Mutating a minibinder against a hemerythrin-like protein

The target is a hemerythrin-like domain-containing protein from Halieaceae, possibly just one domain of it.

Target sequence: MKRLRRDHRNLNRLFDMLEEQVARYDMDSTIEPDLLLILDIIAYLNDYPRIYHHPLEEEAIALMVERDLGDKSVNDFIHDQHQTLEQATERLSTLFNMIVNDQPVPIEQTQEALDSYLAMSRKHLQTEEERLFPVMEKVLGDAEWQVVASRLPERLDPLFAESPDDAFVELRRRM

Starting binder sequence: MTAEERRRARIREQILAILARNPGVDLSAQTYLVAVPDPADPGRMVVVDVTRLEDLDEDIERRLR

Predicted starting complex, target first:
């Protein structure tokens, strides 16, 4: 549980940074949005949640269902939300990579994609913290978490670990 | 011509080149985000919201203030 809650705090920090950058696209703003910072944040959001955070939650829910401690409909719902979020992150990656590769993008499409992604992501994390994590804490102990860990390859967080991956060194410095 | 005028002229030139390579961009329909390297700081990108070709200098100046 400790790792899942830590991941959510880290993700919310990155959402705050993205939200700040969206505000800089206001035509009245005197502060220029940092496109390379946005790309680095999106690259992380398109990697660690997909590779480890979402699978960790889904393996824990799957173990709960196996032991009659959870509802399969919750598993299906969370999986569907993860798929939707991962697709939305990929859409953001495509849009911002187009901009840096000499492909102009409509400002409204970019703003809508960022706003929609942030709203969806915050609601998803909030739903998990209010409805899922309390149940997991109640029914999964250390032994159960060891079973979950045995089913999922260990992965360090490429941004928030003690030594960040090379791709995220500059983003880590900005935090 | 000052260094700042040369910087803006270079940015203008790069944006026009990008627009020429993207004939599907219809500025009468939408405002577009265009990013170019900052000539004064090449590790940085300048993002310009391009509204109309006749307003391009104003669009650039708004972002560089």

All structures and binding outcomes here are computed, and none has been tested experimentally.

1. True or false: with Thr31 to Arg, Ala35 to Gly, Val47 to Ser and Asp49 to Val, the binder falls behind its starting sequence. Prediction: false, it binds better. Loop residue Arg31 adds a salt bridge to target Glu108. On strand 2, Ser47 hydrogen-bonds to target Tyr25, while Val49 leaves target Met27 for Tyr25 and Ile107, plausibly suiting that hydrophobic surface better than aspartate. Gly35 gives up packing on target Ile99. All four mutations carry forward as the parent sequence.

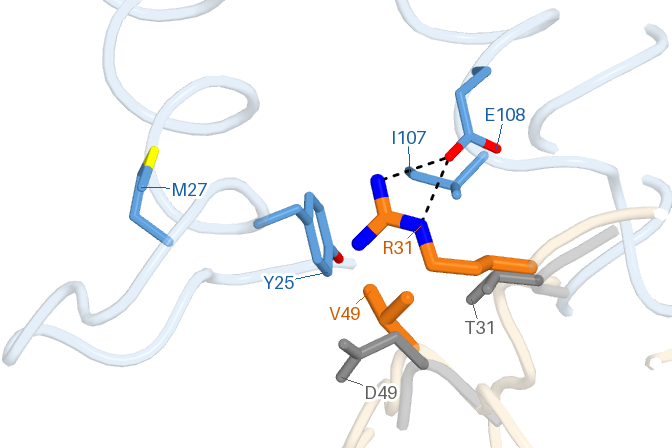
Thr31 to Arg and Asp49 to Val near target Tyr25, Met27, Ile107 and Glu108, with old side chains gray, new ones orange and target residues blue. In every panel, a dashed line is a polar contact in that particular model; a bond that most other predictions lack is treated as absent in the text.

2. What happens to binding with Ile18 to Phe and Arg31 to Lys? Prediction: it drops sharply. Phe18, in helix 1, still lies against target Asp102 and Pro104. Lys31 keeps the backbone hydrogen bond to target Ile107 but loses the side-chain packing and the Glu108 salt bridge, so positive charge alone may not suffice.

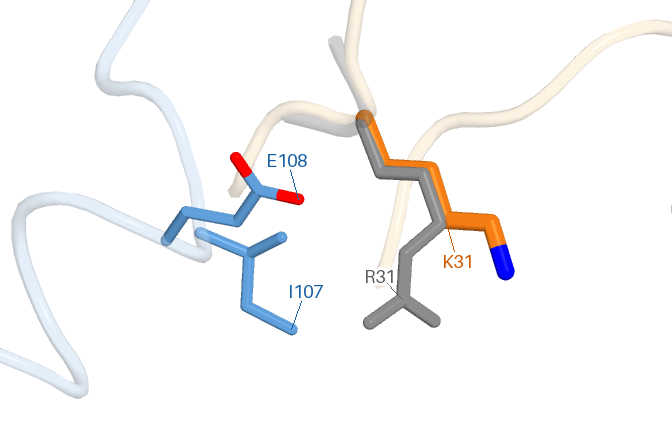
Arg31 to Lys beside target Ile107 and Glu108.

3. Would skipping the mutant with Arg31 to His and Val49 to Phe mean missing a better binder? Prediction: no, binding declines steeply. His31 hydrogen-bonds to target Glu108 without a salt bridge. Phe49 trades target Tyr25 for Met27, and the binder's Ser47 also loses Tyr25, perhaps because of the bulky ring nearby.

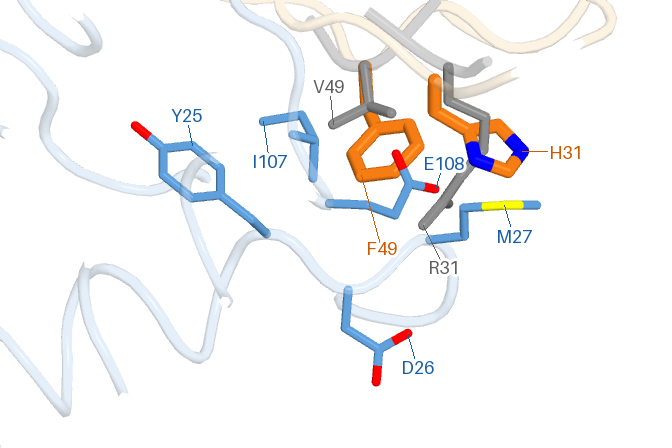
Arg31 to His and Val49 to Phe near target Tyr25, Met27, Ile107 and Glu108.

4. True or false: Tyr32 to Met with Ser47 to Leu weakens binding. Prediction: true, it binds less well. Met32, on strand 1, covers target Pro104, Val105 and Pro106 as tyrosine does. Leu47 adds packing on target Pro33 but has no hydroxyl to bond with Tyr25, and the binder's Leu33 loses target Ile107.

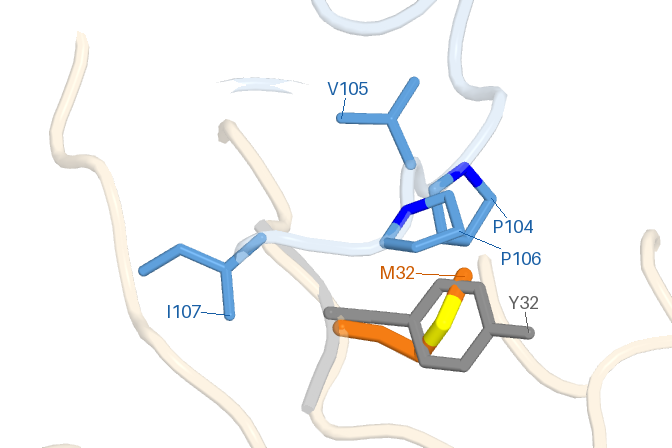
Tyr32 to Met beside target Pro104, Val105 and Pro106.

5. How does binding respond to Ile18 to His, Gly35 to Met, Met45 to Tyr and Ser47 to Leu? Prediction: it goes down. Met35 restores packing on target Ile99, but His18 loses target Pro104 and Leu47 loses Tyr25. On strand 2, Tyr45 abandons target Leu35, Leu36 and Val100, which may favor a flexible methionine.

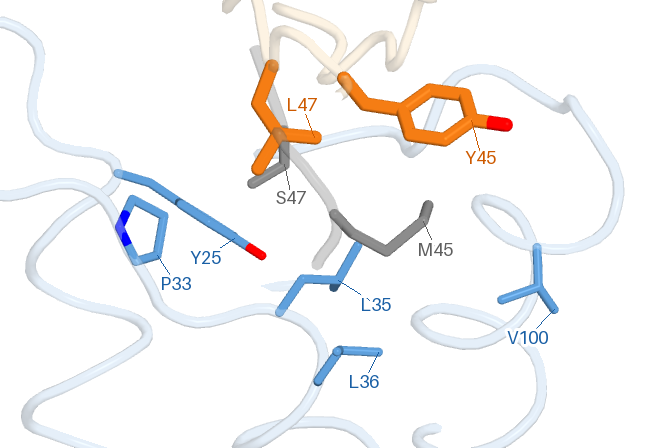
Ser47 to Leu and Met45 to Tyr near target Tyr25, Leu35, Leu36 and Val100.

6. If we pass over Val25 to Ile with Ser47 to Gln, do we miss an improvement? Prediction: no, binding declines. Loop residue Ile25 still touches target Pro104. Gln47 keeps the hydrogen bond to target Tyr25 and adds others to Glu32 and Pro33, but the binder's Val49 loses Tyr25. Size may matter more here than extra hydrogen bonds.

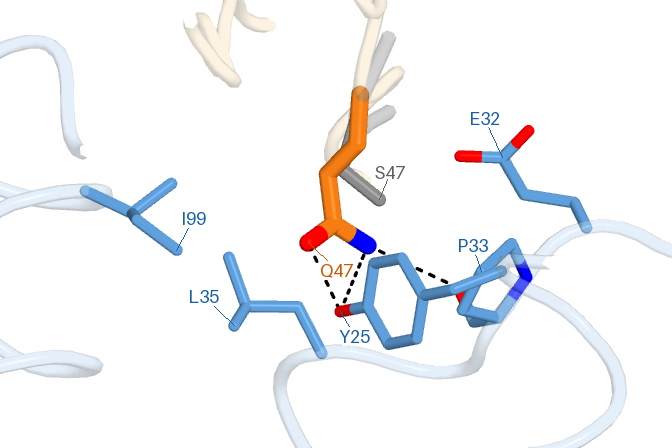
Ser47 to Gln among target Tyr25, Glu32, Pro33 and Leu35.

7. True or false: the mutant with Arg21 to Asn, Gln30 to Leu, Val34 to Thr and Leu64 to Tyr trails the parent sequence. Prediction: true, by a wide margin. Neutral Asn21, in helix 1, loses the salt bridge to target Asp102, and Leu30 leaves target Pro106. Thr34 retains target Pro104, while Tyr64 makes no lasting contact. The binder also shifts position, making blame hard to assign.

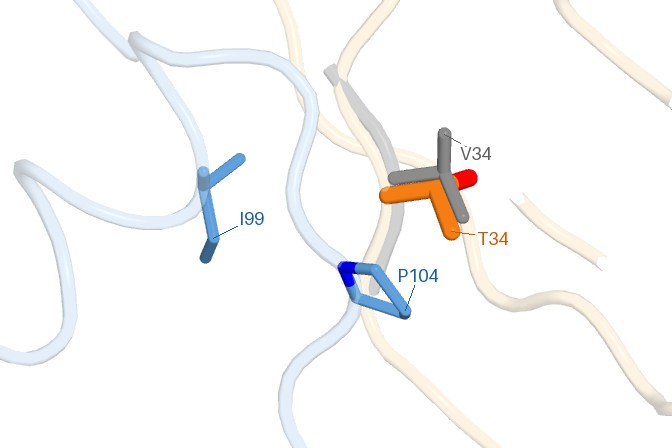
Val34 to Thr near target Ile99 and Pro104.

8. What do Arg31 to Ala, Leu33 to Met, Ser47 to Glu and Arg62 to Asn do to binding? Prediction: it falls sharply. Ala31 cannot form the salt bridge to target Glu108, and both it and Met33, on strand 1, lose packing on target Ile107. Glu47 loses target Tyr25, while Asn62 gives up only a faint contact with target Met27.

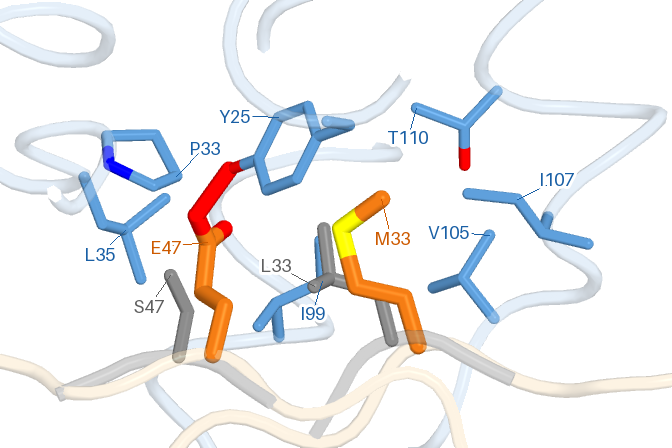
Leu33 to Met and Ser47 to Glu near target Tyr25, Leu35, Ile99 and Ile107.

9. Would leaving out Ile18 to Arg with Arg44 to Leu cost us a better binder? Prediction: no, this mutant binds less well. Arg18 gains a salt bridge to target Asp102 but loses Pro104, apparently a poor trade. Loop position 44 only grazes target Leu36 either way.

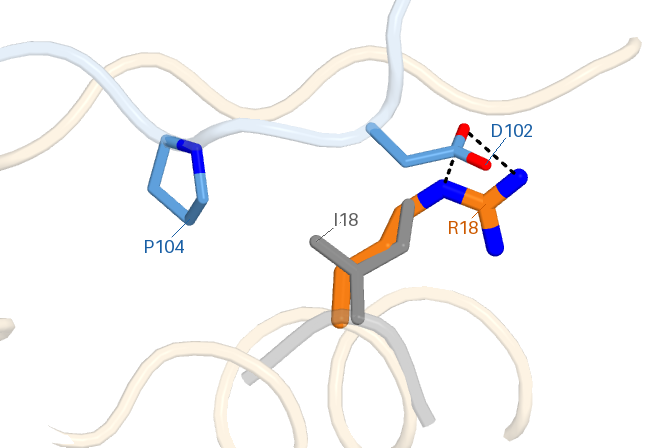
Ile18 to Arg beside target Asp102 and Pro104.

10. True or false: Asp41 to Arg with Arg63 to His makes a weaker binder. Prediction: false, it binds better. His63, in helix 2, rests against target Tyr25, replacing arginine's hydrogen bond to the target's Arg24 backbone and its packing on Pro33. Loop position 41 has no stable contact before or after, and the binder's Arg44 now lies near the like-charged target Arg174, so the contacts do not clearly explain the gain. This mutant becomes the parent sequence.

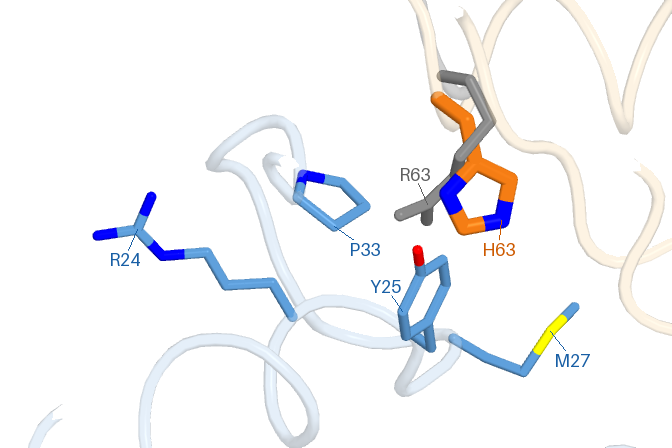
Arg63 to His near target Arg24, Tyr25 and Pro33.

11. Where does binding go with Ile18 to Phe, Val25 to Glu, Arg31 to Asn and His63 to Phe? Prediction: far down. Phe18 adds target Gln103, but charged Glu25 leaves target Pro104, and Phe63 swaps target Tyr25 for Met27. Asn31 loses both the backbone bond to target Ile107 and the Glu108 salt bridge.

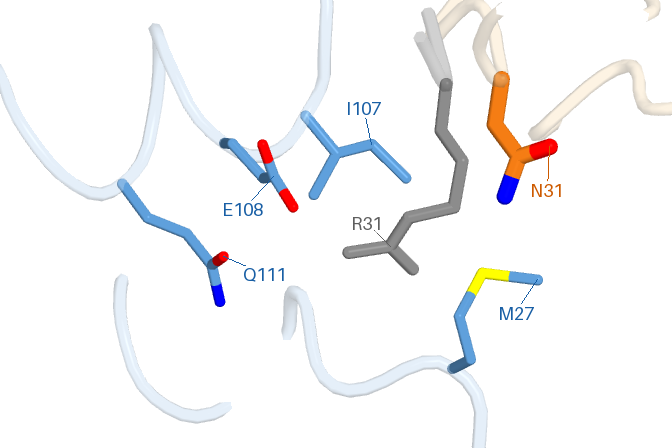
Arg31 to Asn near target Ile107, Glu108 and Gln111.

12. Do we overlook a better binder by dropping Ala29 to Lys with His63 to Gln? Prediction: no, it binds about the same. Loop position 29 stays clear of the target. Gln63 only brushes target Tyr25, suggesting that histidine's packing there is dispensable. The parent sequence stays unchanged.

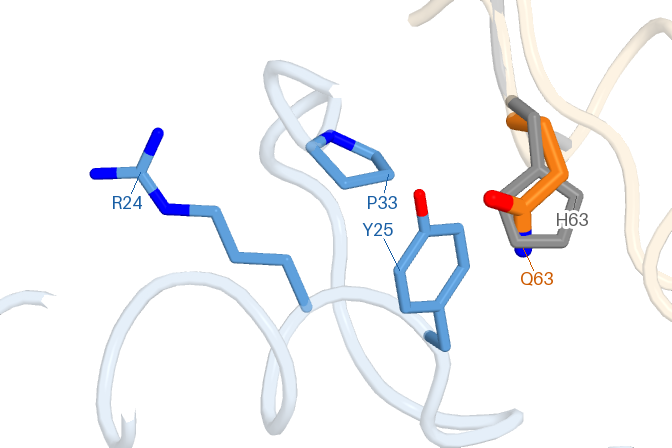
His63 to Gln near target Arg24, Tyr25 and Pro33.

13. True or false: Leu33 to Ala with Leu64 to Tyr reduces binding. Prediction: true, and greatly. Ala33 keeps its backbone bond to target Val105 and still touches Tyr25 and Ile99, but loses Ile107, probably underfilling this hydrophobic patch. Position 64, near the binder's end, scarcely meets target Glu32 either way.

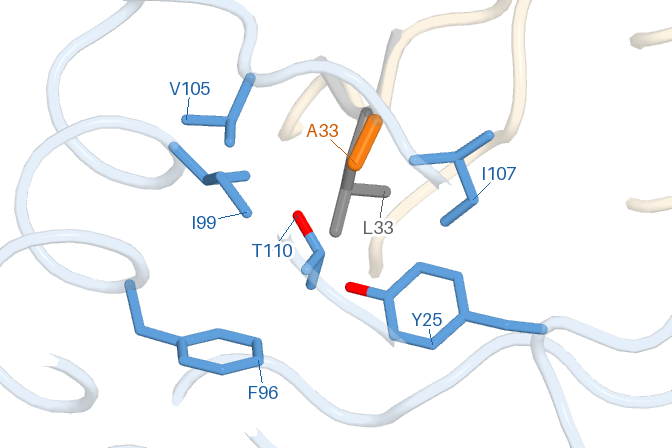
Leu33 to Ala among target Tyr25, Ile99, Val105 and Ile107.

14. What becomes of binding with Leu19 to Asn and Arg62 to Glu? Prediction: it plunges. In the parent sequence, Leu19 in helix 1 hardly reaches target Pro104, and Arg62 in helix 2 leans on target Met27. The mutant cannot be placed reliably on the target, so explanations are speculative: asparagine might destabilize its helix, or glutamate might be repelled by target Asp26 and Asp28.

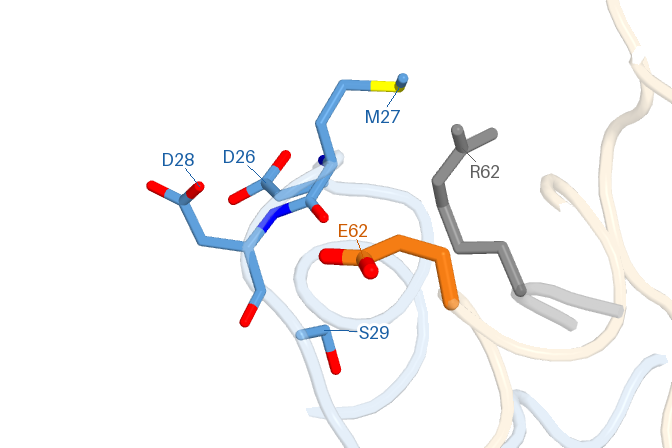
Arg62 to Glu, overlaid on the parent sequence's pose, near target Asp26, Met27 and Asp28.

15. Would setting aside Asn22 to Gly with Tyr32 to Asn forfeit an improvement? Prediction: no, binding is much weaker. Loop residue Gly22 loses the hydrogen bond to the target's Asp102 backbone and the packing on Pro104. Small, polar Asn32 keeps target Pro104 but uncovers Val105 and Pro106, which likely prefer a broad, nonpolar partner.

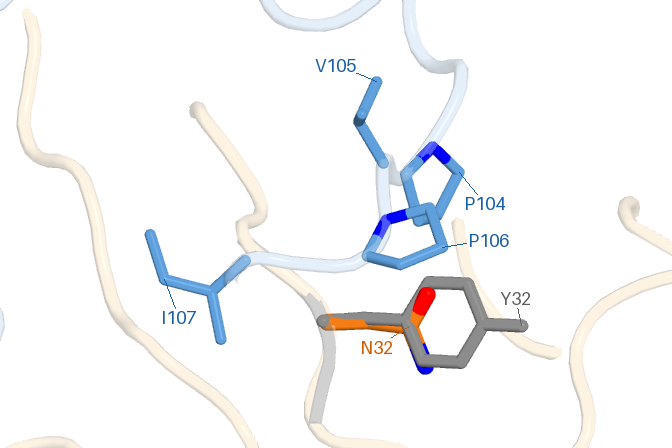
Tyr32 to Asn beside target Pro104, Val105 and Pro106.

16. True or false: with Asn22 to Arg and Ser47 to Glu, the binder no longer matches the parent sequence. Prediction: true, it binds far less well. Both new residues keep their predecessors' contacts, but the binder's Val49 and His63 lose target Tyr25. Glutamate may crowd that site or bring charge too near the hydrophobic target Leu35, though Arg22 could also contribute.

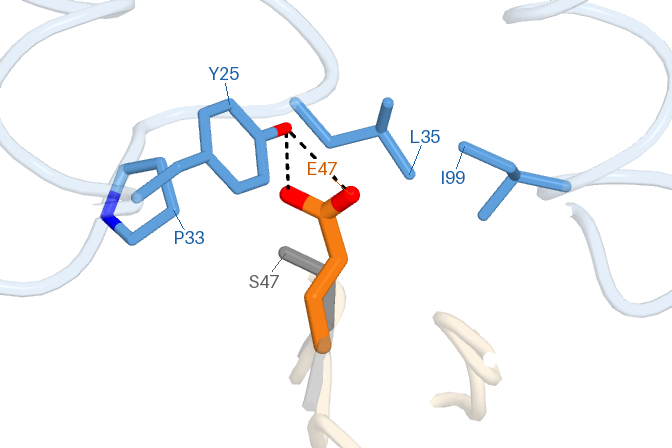
Ser47 to Glu near target Tyr25, Pro33 and Leu35.

The best design overall is mutant 10, which retains the mutations of mutant 1. It has a confidently modelled interface and is predicted to bind far better than the starting binder.

Final binder sequence: MTAEERRRARIREQILAILARNPGVDLSAQRYLVGVPDPARPGRMVSVVVTRLEDLDEDIERHLR

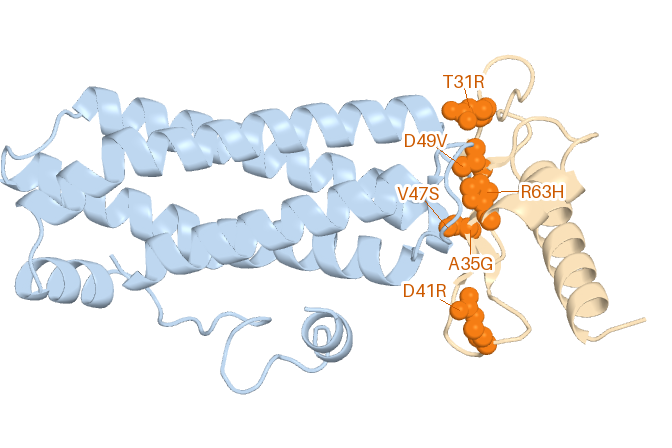
The final complex, with the target pale blue, the binder pale orange and side chains that differ from the start as orange spheres.

What does this target want? Mutations always come in groups here, so each preference is an inference. The predictions favor a binder that pairs its backbone with target Val105 and Ile107, with Arg31 reaching target Glu108 and Leu33 filling the space among target Tyr25, Ile99 and Ile107. They favor Ile18, Val25 and a broad Tyr32 around target Pro104, with Arg21 and Asn22 holding target Asp102. On strand 2, they favor flexible Met45 against target Leu35 and Leu36, and small, polar Ser47 beside compact, hydrophobic Val49 at target Tyr25. Position 63 appears to accept histidine or glutamine.

The predictions argue against enlarging positions 47 or 49, shrinking 32 or 33, replacing Arg31 even with lysine, or trading the packing on target Pro104 for charge.